# Reading a nanobody interface on dephospho-CoA kinase

The target is dephospho-CoA kinase, which catalyzes the last step of coenzyme A synthesis. The site is a largely helical surface with both hydrophobic and charged side chains. All structures and binding outcomes here are computed from models of the complex, not measured.

Target: MLKVGLTGGIGAGKSEVSRLLVEYGAVLIDADRVAREVVAPGTPGLAAVVEAFGPEILAPDGSLDRPRLGALVFNDPDKLALLNSIVHPLVGARSRALEQAAAEDAVVVHDVPLLTENGLAPLYDVVVVVDVAPETQLDRLVRLRGMTEEDARARMAAQATREERRKIADIVIDNDVPLEQLRRRVREVWEELVRRAHAAAPAARSAEPEATGGASEQTPQE

Starting nanobody: QVQLQESGGGLVQAGGSLRLSCAASGTTFGINLMGWYRQAPGKERELVASIDSGGRTNYADSVKGRFTISRDNAKNTVYLQMNSLKPEDTAVYYCAVGRRLFSDGVGFRLYWGQGTQVTVSS

Computed backbone of the complex, before any changes:
């Protein structure tokens, strides 16, 4: 199993790249979805948070009132430490469970928007960055997503710089190209990731020949 | 990294006003909560006011009606307008921000400024 961290700036087209990788066979883990799921209604995570902070941190529909919880723990560093001690291990455990459910030679792609900003590169075997020029980011955010230029620029400015993202990348996917060229580049990247996943798989690393059918053979008795 | 630069502290007479500002710089993506704490000599650090990215505010009882927190999300800057200042408001004021590890997560890491002195004379 190869752990891939996928990131890119807003408007770079990371979702298109992830869609293509899944089409080719990648297992996709959405880090933000995992973070949301561990405290969803009916989970042990939400129950633990309610036990620690009381039921007033719930919205009327039984989901977590995130702004209220945030304000509560912002007021008290000891409460913040308690919250982090509950939720961060749950995210890790869920991610590991999803990885372990994948095949031993799988390419597992973690979609991690804050990968660069939080220094998460060491968690992954390979970091893939989807990259475009800032002018392309701005144009796509305004024209294709309907953002105001002011909002687009603010969102871009809050993120890691292009240089910072490229510095941590093992592989860069340029998305300043027509879709057909992007598809070809993503296929090339996919093939490389598969090669690395095979090299990382325990069976491939052993160099021992597999027994026929995976079982030891006994010589027939008479 | 997140870096916080506070400004606006100083000496003011009772009844006066000050406006503190704190600009967050560096990798500010994921910052949701911003606020101000204060620490008077011999006392524990206490929250003064906080504001989230949607503008929801919270205030210590001792400052309600006198202090107003606001933020400029485009500049990643938080402000504290302090009116009707009293000698008991004298403290070092610290800017603080919370940055989430995951955008849809609930836990966060807290970052602190170096503090700015506010002294209210009688």
């Amino acid at each position: 199993m190869l752990k891939v961290g996928l990131t890119g700036g807003i408007g770079a087209g990371k979702s298109e790249v992830s869609r293509l990788l899944v089409e080719y066979g990648a297992v996709l883990i959405d880090a933000d979805r995992v973070a949301r799921e561990v405290v969803a209604p009916g989970t042990p995570g939400l129950a633990a948070v309610v036990e620690a902070f009381g039921p007033e941190i719930l919205a009327p529909d039984g989901s977590l009132d995130r702004p209220r919880l945030g304000a509560l723990v912002f007021n008290d560093p000891d409460k913040l430490a308690l919250l982090n001690s509950i939720v961060h291990p749950l995210v890790g455990a869920r991610s590991r469970a999803l990885e372990q459910a994948a095949a031993e030679d799988a390419v597992v792609v973690h979609d991690v928007p804050l990968l660069t900003e939080n220094g998460l590169a060491p968690l992954y075997d390979v970091v893939v960055v989807v990259d475009v020029a800032p002018e392309t980011q701005l144009d796509r955010l305004v024209r294709l997503r309907g953002m105001t230029e002011e909002d687009a620029r603010a969102r871009m400015a809050a993120q890691a710089t292009r240089e910072e993202r490229r510095k941590i990348a093992d592989i860069v996917i340029d998305n300043d190209v027509p879709l057909e060229q992007l598809r070809r580049r993503v296929r090339e990247v996919w093939e490389e990731l598969v090669r690395r996943a095979h090299a990382a798989a325990p069976a491939a690393r052993s160099a021992e020949p597999e027994a026929t059918g995976g079982a030891s053979e006994q010589t027939p008795q008479e | 990294q997140v870096q916080l630069q506070e400004s606006g502290g100083g000496l003011v007479q009772a009844g006066g006003s000050l406006r503190l500002s704190c600009a967050a710089s560096g990798t500010t993506f994921g910052i949701n909560l911003m606020g101000w704490y204060r620490q008077a000599p011999g006392k524990e650090r206490e929250l003064v006011a906080s504001i989230d990215s949607g503008g929801r505010t919270n205030y210590a009882d001792s400052v309600k009606g006198r202090f107003t927190i606001s933020r400029d999300n485009a500049k990643n800057t938080v402000y504290l307008q302090m009116n009707s200042l009293k000698p008991e408001d004298t403290a070092v004021y610290y800017c603080a921000v919370g940055r989430r590890l995951f955008s849809d997560g609930v836990g966060f890491r807290l970052y602190w400024g170096q503090g700015t002195q506010v002294t209210v004379s009688s």

Numbering runs sequentially along each chain, without an antibody scheme. Substitutions are always in the binder, and each round is compared with the current lead, initially the starting design.

## Round 1: G35M and S50I

Binder Gly35 (CDR1) grazes target Phe74, and binder Ser50 (CDR2) rests against it. What is the expected binding consequence?

Prediction: Decline. It is large, and no reliable pose emerges. The added bulk may crowd Phe74.

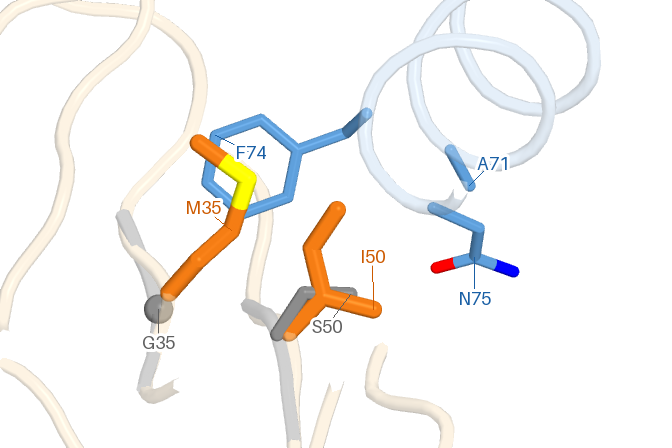
G35M and S50I are overlaid on the earlier pose near target Ala71, Phe74 and Asn75, with old side chains gray, new ones orange and target residues blue. Each close-up shows one of several predicted models, with close polar atoms joined by dashes; only those that persist from model to model count as bonds in the text.

## Round 2: F29V and G35V

In CDR1, Phe29 contacts target Pro113, Leu114, Glu117 and Gln159 and shares a backbone hydrogen bond with target Ala158. Binder Gly35 skims target Phe74. May I ask whether this pair is bad news for modeled binding?

Prediction: Yes, very bad news. Again the pose is uncertain. Both failures enlarge Gly35, suggesting little room there, though neither isolates it.

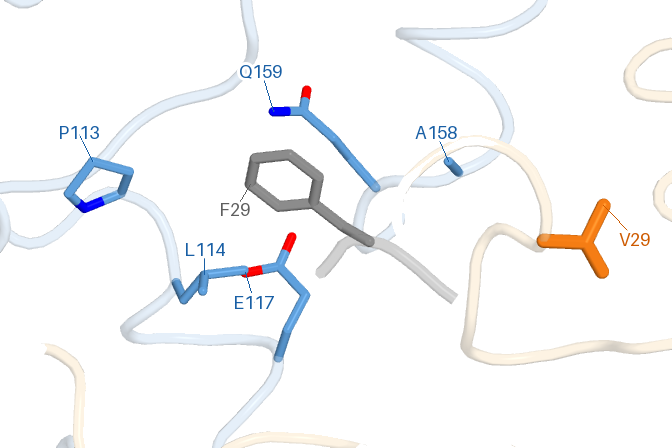
F29V is overlaid on the earlier pose near target Leu114, Glu117 and Ala158.

## Round 3: F29I and L33Y

Binder Phe29 sits against target Leu114 and Glu117, and Leu33, also in CDR1, against target Gly70 and Phe74. Would dropping this variant mean missing a better predicted binder?

Prediction: No, binding declines. Tyr33 keeps its partners, but Ile29 has no stable contact. Binder Ile31 reaches target Leu114 and Glu117 instead, and binder Thr28 loses its backbone bond to target Ala158. CDR1 seems to settle less favorably.

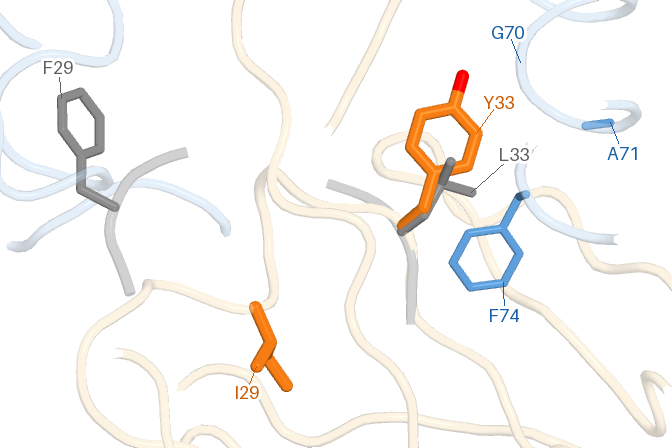
F29I and L33Y are shown with target Gly70, Ala71 and Phe74, the old binder overlaid on the new pose.

## Round 4: G55D and G105L

Gly55 (CDR2) has no lasting target contact, while the backbone of Gly105 (CDR3) hydrogen-bonds to target Arg66. Does this pair raise, lower or preserve predicted binding?

Prediction: It lowers it sharply. Asp55 finds no partner. Leu105 touches target Arg66 and Gly70, but binder positions 104 and 105 lose their backbone bonds to Arg66. This turn may need glycine's flexibility.

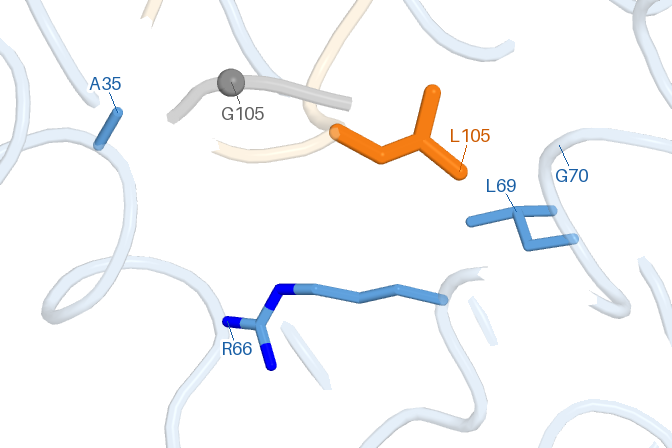
G105L is shown with target Ala35, Arg66, Leu69 and Gly70.

## Round 5: F102Y and S103M

In CDR3, Phe102 lies against target Ala31, Ala35 and Val91, and the Ser103 backbone bonds to target Asp32. Does this pair disrupt the modeled association?

Prediction: No, it promotes it, and the variant becomes the current lead. Both residues keep their contacts and add packing against target Asp32, while Met103 also reaches target Leu114. Covering more surface probably helps, though the credit cannot be divided.

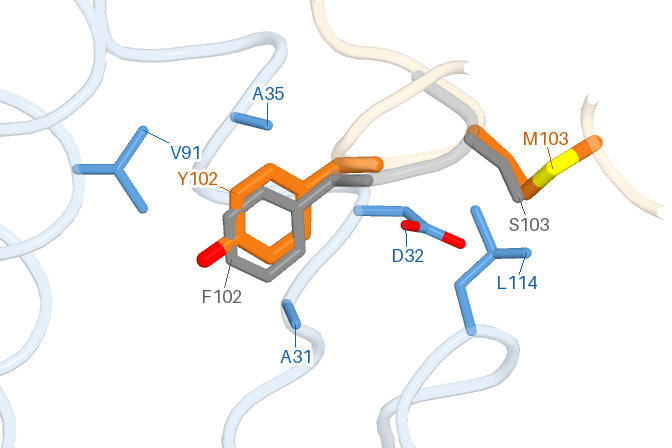
F102Y and S103M are shown with target Ala31, Asp32, Ala35, Val91 and Leu114.

## Round 6: G107T

Gly107 (CDR3) only brushes target Leu83 and Asn84. What verdict describes the expected effect on binding?

Prediction: Improvement. G107T is carried forward. Thr107 nestles against target Asn84, Val87 and His88 and hydrogen-bonds to His88. Its methyl and hydroxyl groups appear to suit this partly polar patch, even though binder Gly105 loses its bond to target Arg66.

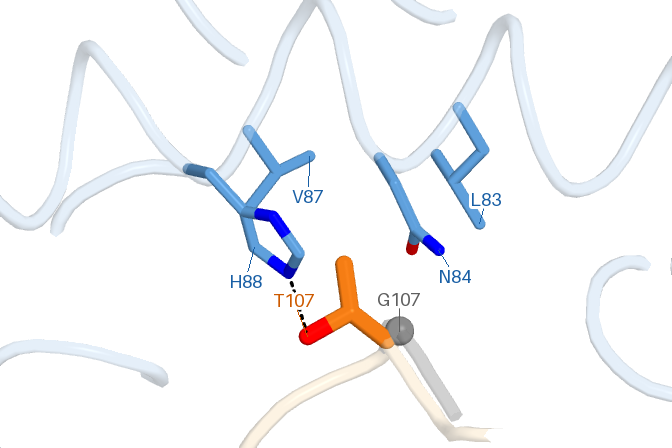
G107T is shown with target Leu83, Asn84, Val87 and His88.

## Round 7: T27K and F108Y

Thr27 (CDR1) touches target Glu117 and Ala160. Phe108 (CDR3) meets target Val73, Phe74 and Leu80, and its backbone bonds to target Asn84. Is this pair bad news for predicted binding?

Prediction: Yes, severely so. The pose shifts, Lys27 holds no contact, and Tyr108 loses target Val73 and Phe74. A hydroxyl may be unwelcome in that hydrophobic cluster, but its effect is not isolated.

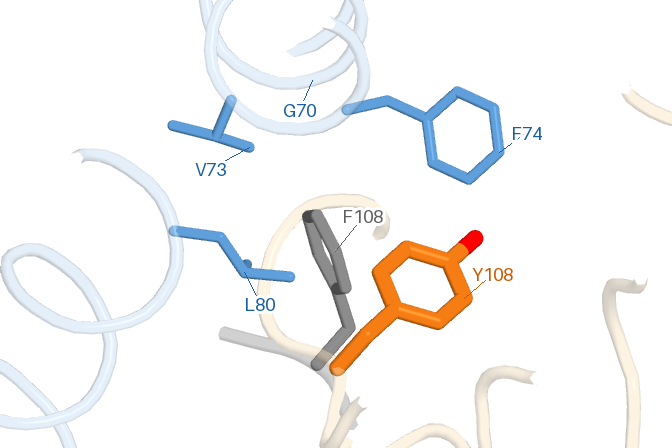
F108Y is shown with target Gly70, Val73, Phe74 and Leu80.

## Round 8: F29V and G98L

Binder Phe29 contacts target Leu114, Glu117, Ala158 and Gln159, while Gly98 (CDR3) lightly touches target Phe74. I'm tempted to discard this variant. Would I miss a better predicted binder?

Prediction: No, binding declines. Leu98 reaches target Gly70, Val73, Phe74 and Leu80, but the pose moves and binder positions 27 to 29 lose contacts. Leucine may wedge the nanobody out of position.

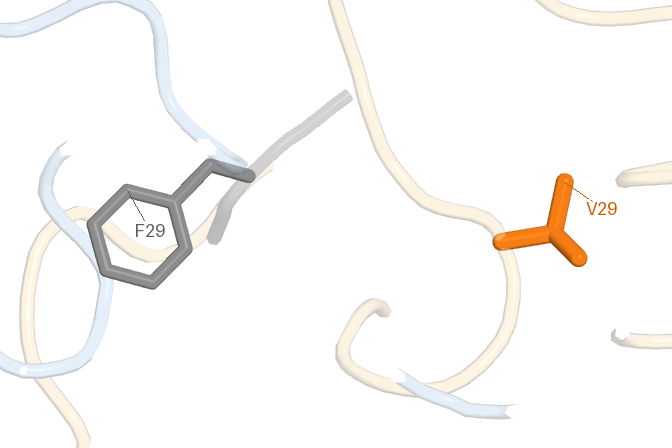
F29V is shown with the old binder overlaid on the new pose and no target residue near enough to draw.

## Round 9: G30S

Gly30 (CDR1) just skims target Leu114. Is modeled binding raised, lowered or preserved?

Prediction: Lowered. Ser30 presses against Leu114, but binder Phe29 loses target Glu117, and binder Arg100 loses its backbone bond to target Asn118. Even a small side chain may unsettle the neighboring loops.

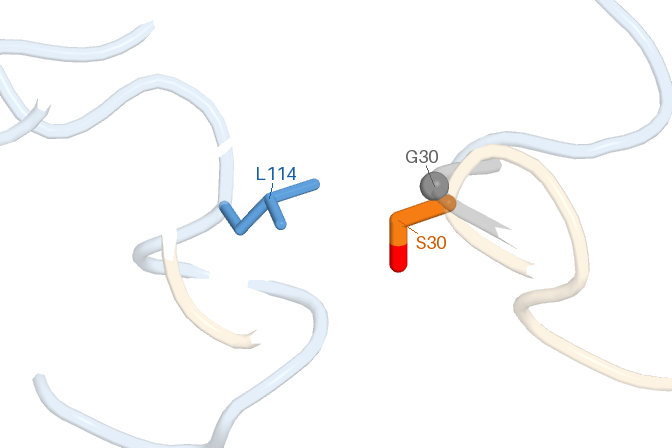
G30S is shown with target Leu114.

## Round 10: T27K and F29V

Binder Thr27 meets target Glu117 and Ala160, and binder Phe29 meets target Leu114, Glu117, Ala158 and Gln159. Does this combination disrupt the computed association?

Prediction: No, it promotes it, and both substitutions join the current lead. Both positions keep their contacts, and Lys27 adds a salt bridge to target Glu164, a plausible source of the gain. Each substitution fared poorly with other partners, so those losses may reflect the partners instead.

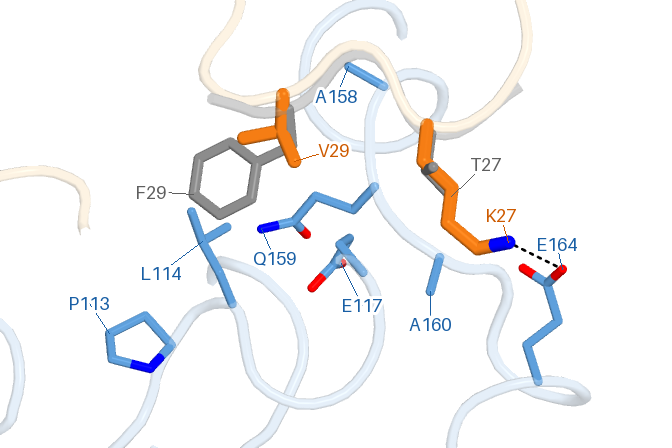
T27K and F29V are shown with target Leu114, Glu117, Ala158, Ala160 and Glu164.

## Round 11: T28W and V106L

Thr28 (CDR1) shares a backbone bond with target Ala158. Val106 (CDR3) sits against target Arg66, Leu83 and Val87. Can you give the expected binding consequence?

Prediction: Decline. Trp28 keeps the bond and adds packing against Ala158. Leu106 gains target Val39, Leu64 and Leu69 but loses Val87. The contacts do not clearly explain the result.

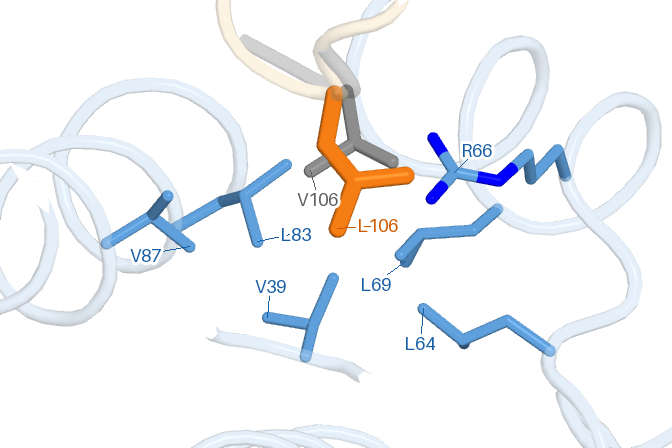
V106L is shown with target Val39, Leu64, Arg66, Leu69, Leu83 and Val87.

## Round 12: V29R

Binder Val29 lies against target Leu114, Glu117, Ala158 and Gln159, with a backbone bond to Ala158. Might arginine be bad news for modeled binding?

Prediction: Yes, the loss is large. The pose shifts, and Arg29 trades those contacts for target Ala160 and a salt bridge to target Glu164. Binder Lys27 loses its own bridge there, so the new charge apparently displaces an interaction while abandoning the Leu114 patch.

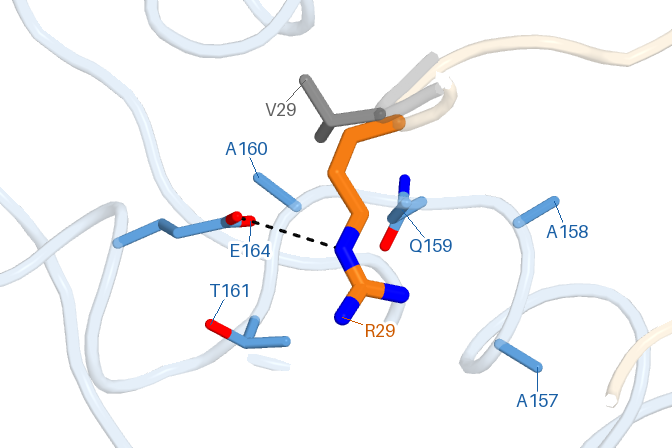
V29R is shown with target Ala158, Gln159, Ala160 and Glu164, the old binder overlaid on the new pose.

## Round 13: N58R and R99I

Asn58 (CDR2) grazes target Asn75. Arg99 (CDR3) hydrogen-bonds to target Asn118 and the backbone of target Glu117. Would skipping this variant cost us a better predicted binder?

Prediction: No, binding falls steeply, and no dependable pose remains. Isoleucine cannot supply arginine's side-chain hydrogen bonds, a likely cause, although N58R may contribute.

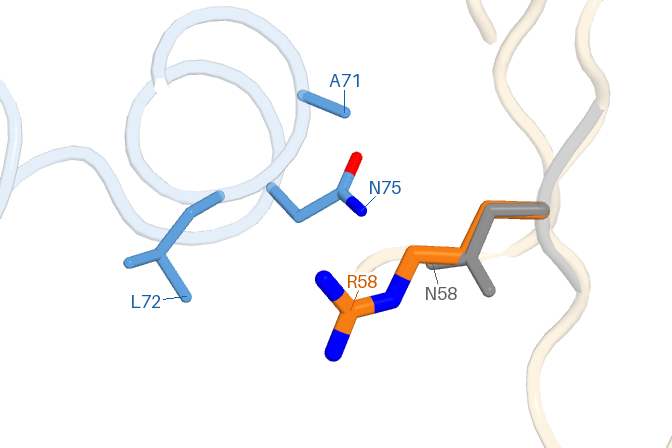
N58R is overlaid on the earlier pose near target Ala71, Leu72 and Asn75.

## Round 14: V97M and R109S

In CDR3, Val97 brushes target Phe74, and Arg109 lightly touches target Asn118 and Glu222. Does computed binding rise, fall or hold?

Prediction: It falls markedly. Met97 has no stable contact, Ser109 only grazes target Asn84, and CDR1 loses contacts as the pose shifts. The original residues may support the loop's shape.

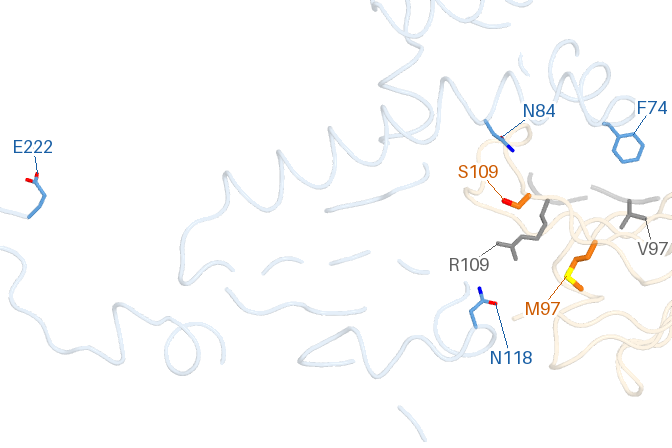
V97M and R109S are shown with target Phe74, Asn84, Asn118 and Glu222.

## What this target wants

The best design comes from round 10 and carries T27K, F29V, F102Y, S103M and G107T. Its modeled interface is confident, and its predicted binding is far better than at the start.

Final nanobody: QVQLQESGGGLVQAGGSLRLSCAASGKTVGINLMGWYRQAPGKERELVASIDSGGRTNYADSVKGRFTISRDNAKNTVYLQMNSLKPEDTAVYYCAVGRRLYMDGVTFRLYWGQGTQVTVSS

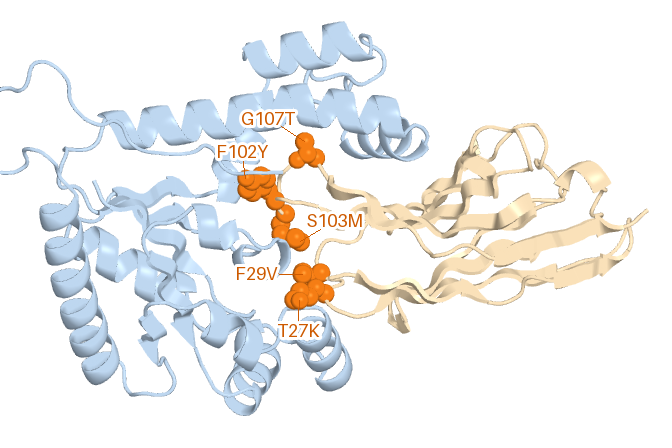
The final complex shows the target in pale blue and the binder in pale orange, with changed side chains as orange spheres.

In CDR1, the predictions favor lysine at 27 facing target Glu164, paired with a compact hydrophobic valine at 29 and backbone bonds to target Ala158. Around target Phe74, they favor hydrophobic support from binder Leu33, Phe108 and Leu110.

In CDR3, they favor arginine at 99 bonding to target Glu117 and Asn118, an aromatic ring at 102 paired with methionine at 103, and a small polar threonine at 107 beside target His88. Binder Asp104 retains its salt bridge to target Arg36, and binder Val106 its hydrophobic packing.

The predictions disfavor arginine at 29 and serine at 30. Less certainly, because these changes come in pairs, they argue against enlarging binder glycines 35, 98 and 105, adding a hydroxyl at 108, or replacing Val97, Arg99 and Arg109. They tend to reward new contacts that leave the pose and neighboring loops in place.